Researcher: The target is a PilZ domain-containing protein from Alphaproteobacteria: MSLISRLLDHLRSGDMPEERQAARASRPVLEVEIGGYTHRARDWSAGGACIEGFAEAIAIGNILSGRLSWANDRRKLAFTAEVMRLDPGGAVALRWLDLPLAFQQEMEAHIG

The starting nanobody, numbered sequentially like the target, is: EVQLVESGGGLVKPGGSLRLSCAASGFTFSFFIMAWFRQAPGKEREFVSAIDAAGDSDYADSVKGRFTISRDNAKNSLYLQMNSLRAEDTAVYYCARLQRLNRGGIQGGFDYWGQGTLVTVSS

Predicted structure:
């Protein structure tokens, strides 16, 4: 089942995606592609990421989609996320709504 | 100001094809999941198809294999190619933008809607 299909099932059922609580890391660098622009995550976890340099007009609660990659990896996989917080200076806190299993496993392995 | 403007509707015979377009403005189109919905006379608005920013898509079972959603982020445009049209496809078709998760069913997550474009499939 694709990530968009799982998101649509959440909308149909009214069930919220599970929250993933995990320690945050800054390495390896996670790249987050949104709107054709690649943003480097300041930090990330299996539950979300904080990206910087985001200057576009968005609101808390918005659902964004894009692609994730590790900085030295050409593999890019789709994600969906909810905007949880907008910080001064253009930092945006994201919560993953659906994250490909491969990235979830890699994030968990890197954090321990 | 968010605007979504649908076009491309018309009268077509069963088995025919139409391509719908939706022009978006007032927001960064490439950030958002977009969808098509439709509403036949006397019926509730129903989901047709959705596409994420990466181009991955999903479809209602009733249109799978016949309809194709696509987007052109450079042109701020959403499309629906409709093939093998049936009388049951007669409806006003709406372009919509996903805003947030909501407990009001699939359409409750969508906060902005176009005015719609009429598709009539008739012998």
């Amino acid at each position: 089942m694709s990530l968009i299909s799982r998101l649509l099932d959440h909308l149909r059922s009214g069930d919220m995606p599970e929250e993933r609580q995990a320690a945050r890391a800054s390495r390896p660098v996670l790249e987050v592609e949104i709107g054709g622009y690649t943003h480097r995550a300041r930090d990330w976890s299996a539950g979300g990421a904080c990206i910087e340099g985001f200057a576009e007009a968005i609101a808390i609660g918005n659902i964004l989609s894009g692609r994730l990659s590790w900085a030295n990896d050409r593999r890019k996989l789709a994600f969906t996320a909810e905007v949880m917080r907008l910080d001064p200076g253009g930092a945006v806190a994201l919560r993953w709504l659906d994250l490909p299993l491969a990235f979830q496993q890699e994030m968990e392995a890197h954090i321990g | 100001e968010v605007q979504l403007v649908e076009s491309g509707g018309g009268l077509v015979k069963p088995g025919g094809s139409l391509r719908l377009s939706c022009a978006a403005s007032g927001f960064t189109f490439s950030f958002f999941i977009m969808a098509w919905f439709r509403q036949a006379p006397g019926k509730e608005r129903e989901f047709v198809s959705a596409i994420d920013a990466a181009g991955d898509s999903d479809y209602a079972d009733s249109v799978k294999g016949r309809f194709t959603i696509s987007r052109d982020n450079a042109k701020n445009s959403l499309y629906l190619q409709m093939n093998s049209l049936r009388a049951e496809d007669t409806a006003v078709y709406y372009c919509a933008r996903l805003q947030r998760l909501n407990r009001g069913g699939i359409q409750g997550g969508f906060d902005y809607w176009g005015q719609g474009t009429l598709v009539t499939v008739s012998s």

Modeller: All structures and outcomes here come from computation, not from laboratory measurement.

Researcher: What does Ile33Gln in the binder's CDR1 do?

Modeller: It is predicted to weaken binding. Ile33 rests against target Ser65, and with glutamine the complex cannot be placed reliably. A flexible, polar side chain may fit here less well than a branched, nonpolar one.

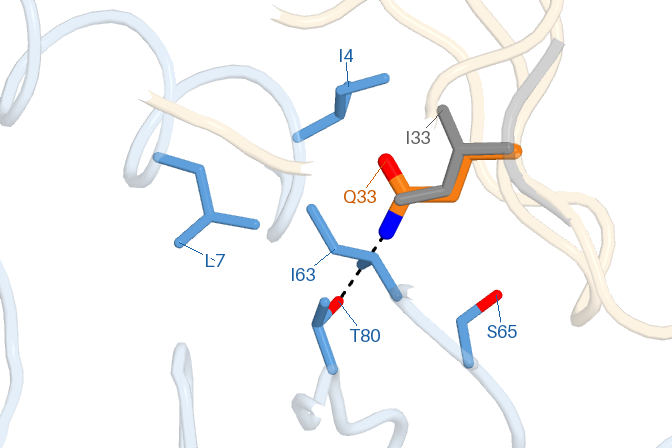
Ile33Gln near target Ile4, Leu7 and Ser65, with the old side chain gray, the new one orange and target residues blue. The close-ups each come from a single predicted structure, whose polar contacts are dashed; the discussion ignores those that don't recur across predictions.

Researcher: And Ala54Trp/Asp58Gln/Gly105Ile, across CDR2 and CDR3?

Modeller: Predicted binding is essentially unchanged. Trp54 reaches target Glu33, Gly66 and Arg67 but loses alanine's backbone hydrogen bond to Arg67. Gln58 preserves the hydrogen bond to target Ser5, and Ile105 adds a backbone bond with target Leu11. Gains and losses may cancel, and the starting design remains the current lead.

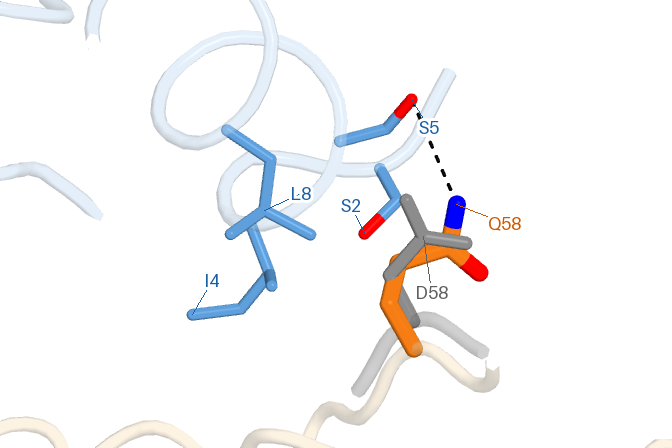
Asp58Gln beside target Ile4, Ser5 and Leu8.

Researcher: What about Phe110Tyr in CDR3?

Modeller: The modelled interaction stays about as strong. Phenylalanine only grazes target Leu11, and tyrosine grazes Leu8. Elsewhere, binder Arg100 gains a salt bridge with target Glu82, while binder Gln99 and Leu101 lose contacts with target Ile63.

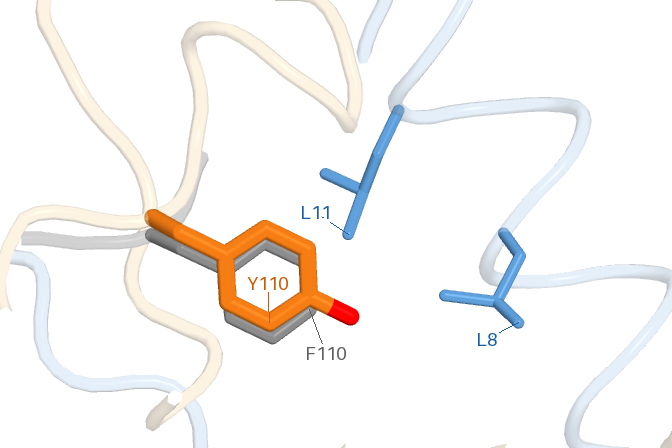
Phe110Tyr with target Leu8 and Leu11.

Researcher: And Gly105Met in the same loop?

Modeller: There is no clear predicted gain or loss. Glycine brushes target Leu11 and Arg12, and methionine, despite its length, only brushes Leu11. The added hydrophobic surface apparently finds little to cover.

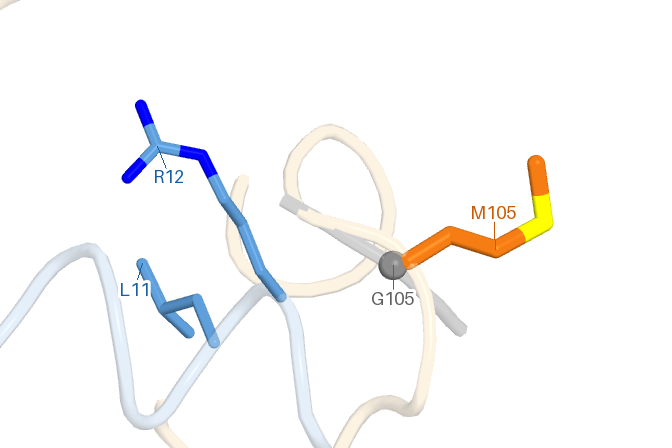
Gly105Met near target Leu11 and Arg12.

Researcher: How does Ile33Tyr fare?

Modeller: Predicted binding is reduced. Isoleucine's contact with target Ser65 gives way to an uncertain binding arrangement. Since glutamine also loses, I infer that this site prefers a compact, nonpolar side chain.

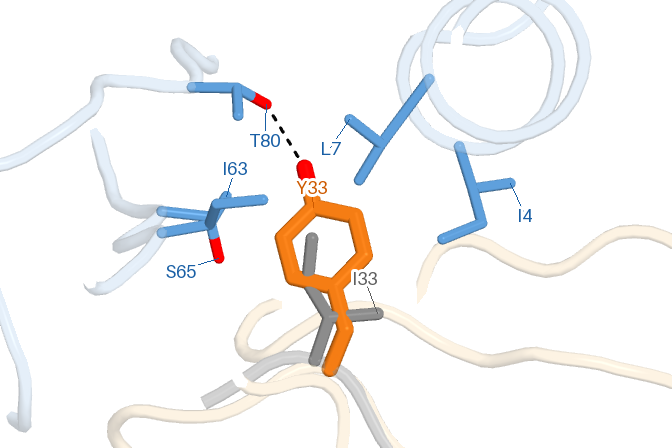
Ile33Tyr among target Ile4, Leu7, Ile63 and Ser65.

Researcher: What happens with Ile33Pro/Ala54Asp/Arg103Glu?

Modeller: The modelled interaction gets weaker, with no dependable placement of the binder. The original residues contact target Ser65, Arg67 and the Gly14 backbone, respectively. Proline restricts the backbone and the other mutations change charge, but their effects cannot be separated.

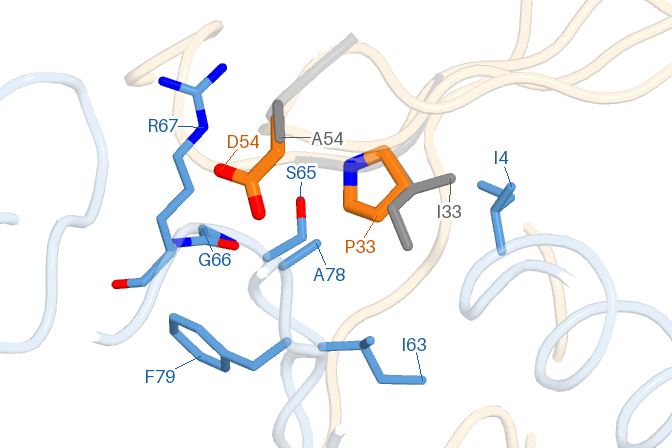
Ile33Pro and Ala54Asp laid onto the earlier design's pose, near target Ile4, Ser65 and Arg67.

Researcher: And Leu101Trp/Asn102Asp/Gly109Asp, all in CDR3?

Modeller: That is a predicted loss, and the docking becomes uncertain. Leu101 nestles among target Leu11, Met16, Pro17, Ile63 and Leu97, while binder Asn102 and Gly109 only skim that Leu11. Tryptophan may crowd this hydrophobic patch, or the new charges may be unwelcome beside it.

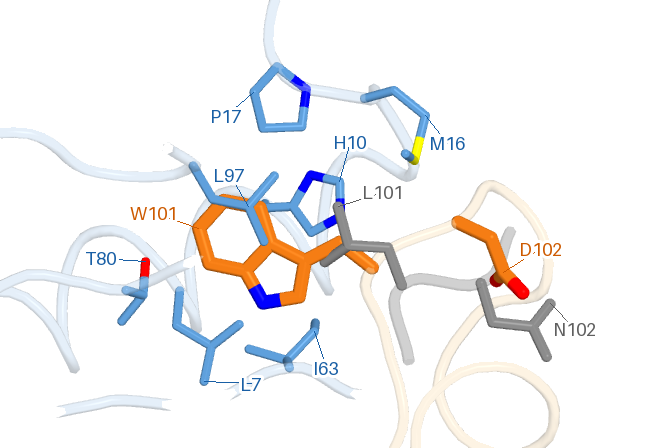
Leu101Trp and Asn102Asp with target Met16, Pro17, Ile63 and Leu97.

Researcher: What does Ala54Lys do in CDR2?

Modeller: It is predicted to weaken binding, leaving no trustworthy bound structure. Ala54 lies against target Arg67 and hydrogen-bonds to it through its backbone, so lysine plausibly brings like charges together. Size alone seems less likely, since tryptophan is tolerated in combination. The aspartate variant carries other mutations and cannot settle the charge question.

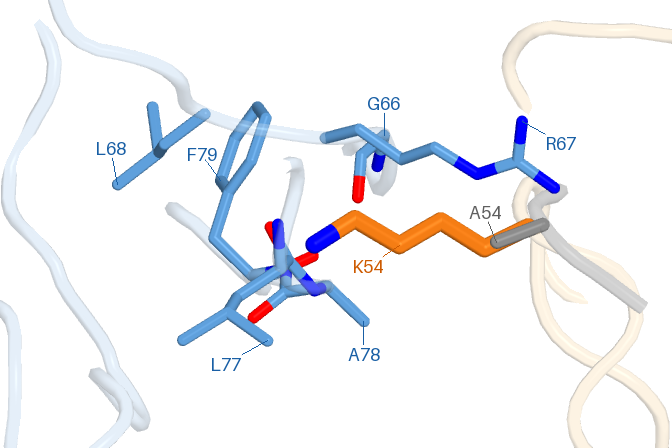
Ala54Lys laid onto the earlier design's pose, near target Gly66, Arg67 and Ala78.

Researcher: How about Phe32Pro/Asp58Ile/Leu101Phe?

Modeller: Predicted binding falls, and the new contacts cannot be read reliably. The mutations put at risk Phe32's packing against target Asn62 and Leu64, Asp58's hydrogen bond to target Ser5, and Leu101's fit in the hydrophobic patch. Any of these could be responsible.

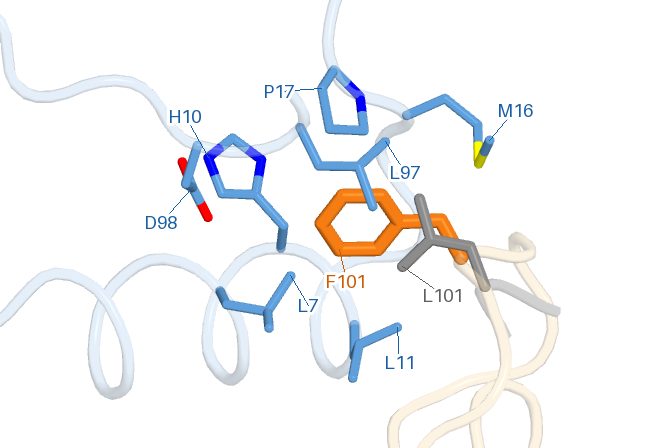
Leu101Phe among target Leu11, Met16, Pro17 and Leu97.

Researcher: And Phe31Leu in CDR1?

Modeller: Predicted binding is improved, and this becomes the current lead. Leucine keeps phenylalanine's contacts with target Ile34, Phe54 and Glu56, but drops those with Gly35 and Ile58 and the backbone bond with Ser65. A smaller hydrophobic residue may sit more comfortably, though the contacts do not explain the gain.

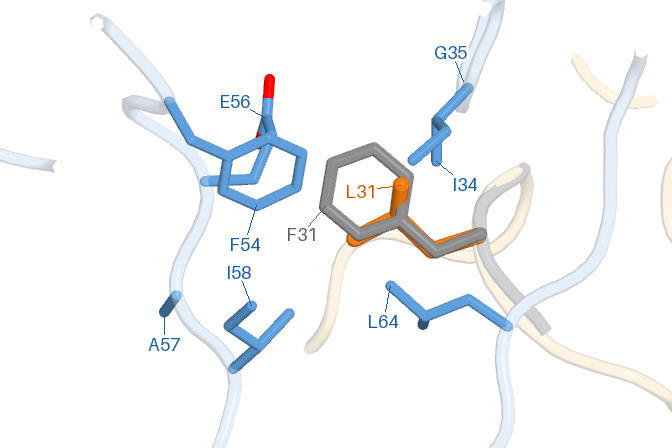
Phe31Leu beside target Ile34, Phe54 and Glu56.

Researcher: What about adding Asp52Leu in CDR2?

Modeller: The modelled interaction gets stronger, so the current lead now carries Phe31Leu/Asp52Leu. Aspartate scarcely reaches target Ile4 and Ser65, whereas leucine settles against both and against Thr80, with some shifts in neighboring contacts. Leucine probably covers this partly nonpolar surface without the cost of stripping water from a charge.

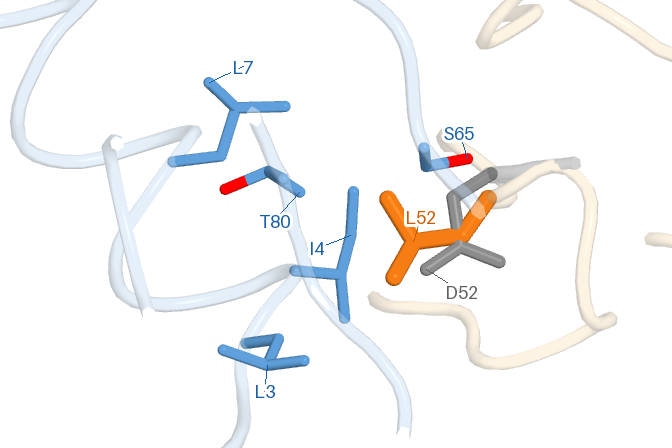
Asp52Leu with target Ile4, Ser65 and Thr80.

Researcher: And Asp58Met, also in CDR2?

Modeller: It gives a predicted loss. Methionine still lies against target Ile4 and Leu8, but the hydrogen bond to Ser5 disappears. A new salt bridge between binder Asp56 and target Arg67 does not compensate. The bond to Ser5 probably matters, consistent with the combined variants, where the one with glutamine holds level and the one with isoleucine loses.

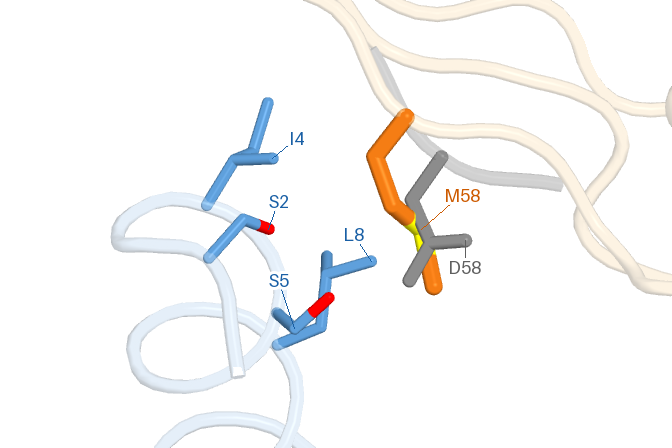
Asp58Met near target Ile4, Ser5 and Leu8.

Researcher: What does Ile33Ser do?

Modeller: Predicted binding is sharply reduced. In the current lead, Ile33 touches target Leu7 and Ser65, while serine yields no credible complex. Smaller, larger and more polar replacements all lose, suggesting that isoleucine's shape and hydrophobicity both count.

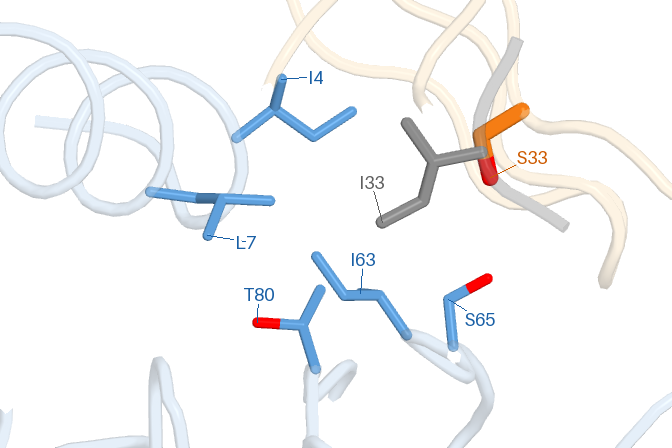
Ile33Ser among target Ile4, Leu7 and Ser65.

Researcher: How does Asp56Ile in CDR2 fare?

Modeller: The modelled interaction weakens. Aspartate lies at the fringe of target Ile4 and Ala78. Isoleucine makes firmer contact with Ala78, and binder Ile106 gains contact with target Leu8, so the contacts do not account for the loss.

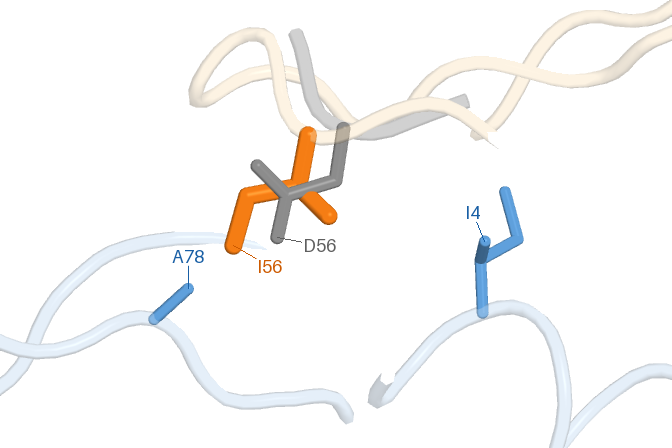
Asp56Ile beside target Ile4 and Ala78.

Researcher: And Gln99Leu in CDR3?

Modeller: Predicted binding is about the same, so the current lead stands. Leucine loses the hydrogen bond to target Asn62 but retains the backbone pairing with Ile63, which needs no particular side chain. Gains elsewhere, including binder Phe32 against target Leu64, may offset the loss.

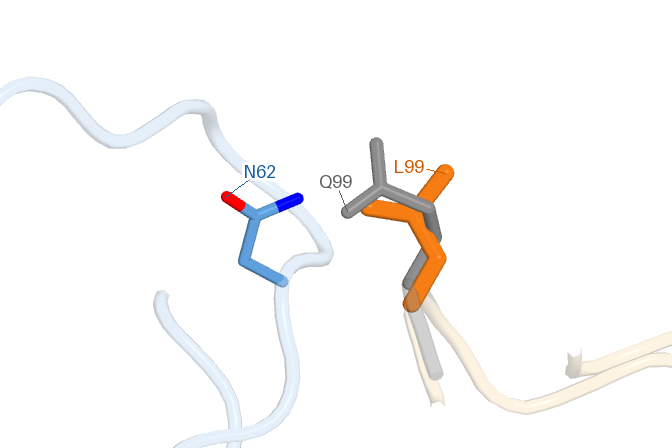
Gln99Leu near target Asn62.

Researcher: What about Gln99Asn/Ile106Leu/Asp111Gly in that loop?

Modeller: Together they are predicted to strengthen binding, and all are kept. Asn99 preserves the hydrogen bonds with target Asn62 and Ile63. Leu106 contacts target Leu11 and Arg12 as isoleucine does, and adds a backbone bond with Leu11. Position 111 has no persistent target contact before or after. Binder Leu31 also regains the backbone bond with target Ser65, and binder Phe32 its contact with target Leu64. The loop may seat better, but no single mutation can be credited.

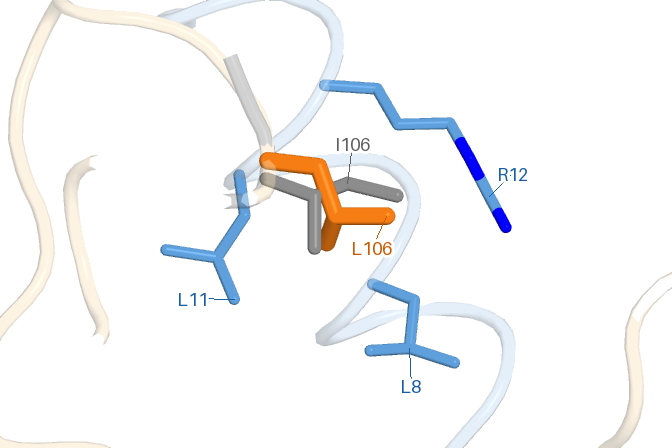
Ile106Leu with target Leu8, Leu11 and Arg12.

Researcher: Which design is best overall?

Modeller: The one carrying Phe31Leu/Asp52Leu/Gln99Asn/Ile106Leu/Asp111Gly, with a large predicted gain over the start and a confidently modelled interface. Its sequence is: EVQLVESGGGLVKPGGSLRLSCAASGFTFSLFIMAWFRQAPGKEREFVSAILAAGDSDYADSVKGRFTISRDNAKNSLYLQMNSLRAEDTAVYYCARLNRLNRGGLQGGFGYWGQGTLVTVSS

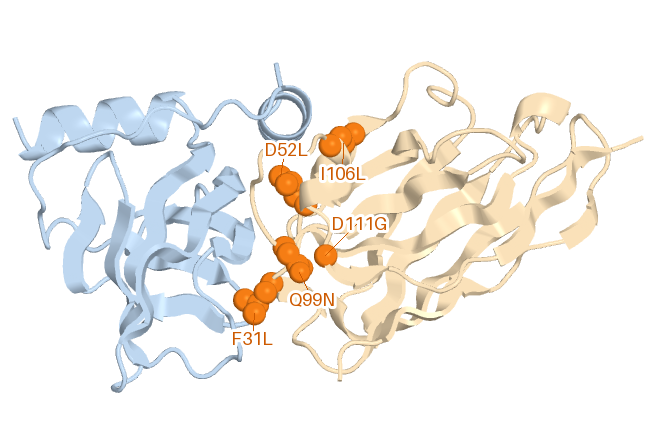
The whole final complex, with the target pale blue, the binder pale orange and side chains that differ from the start as orange spheres.

Researcher: What does this target want from a binder?

Modeller: The predictions favor medium-sized aliphatic side chains: Leu31 against target Ile34 and Phe54, Ile33 against target Ser65, and Leu52 against target Ile4 and Thr80. The best design also places Leu101 by target Met16 and Leu97, and Leu106 by target Leu11 and Arg12, though neither position is tested alone.

Backbone hydrogen bonds from binder positions 31, 53, 54 and 99 hold the target strand from Asn62 to Arg67. At binder position 58, the predictions favor a side chain that can hydrogen-bond to target Ser5.

They disfavor replacing binder Ile33, putting lysine at 54 beside target Arg67, and swapping binder Asp56 or Asp58 for the hydrophobic residues tried. Extra bulk at binder positions 105 and 110 brings no predicted benefit.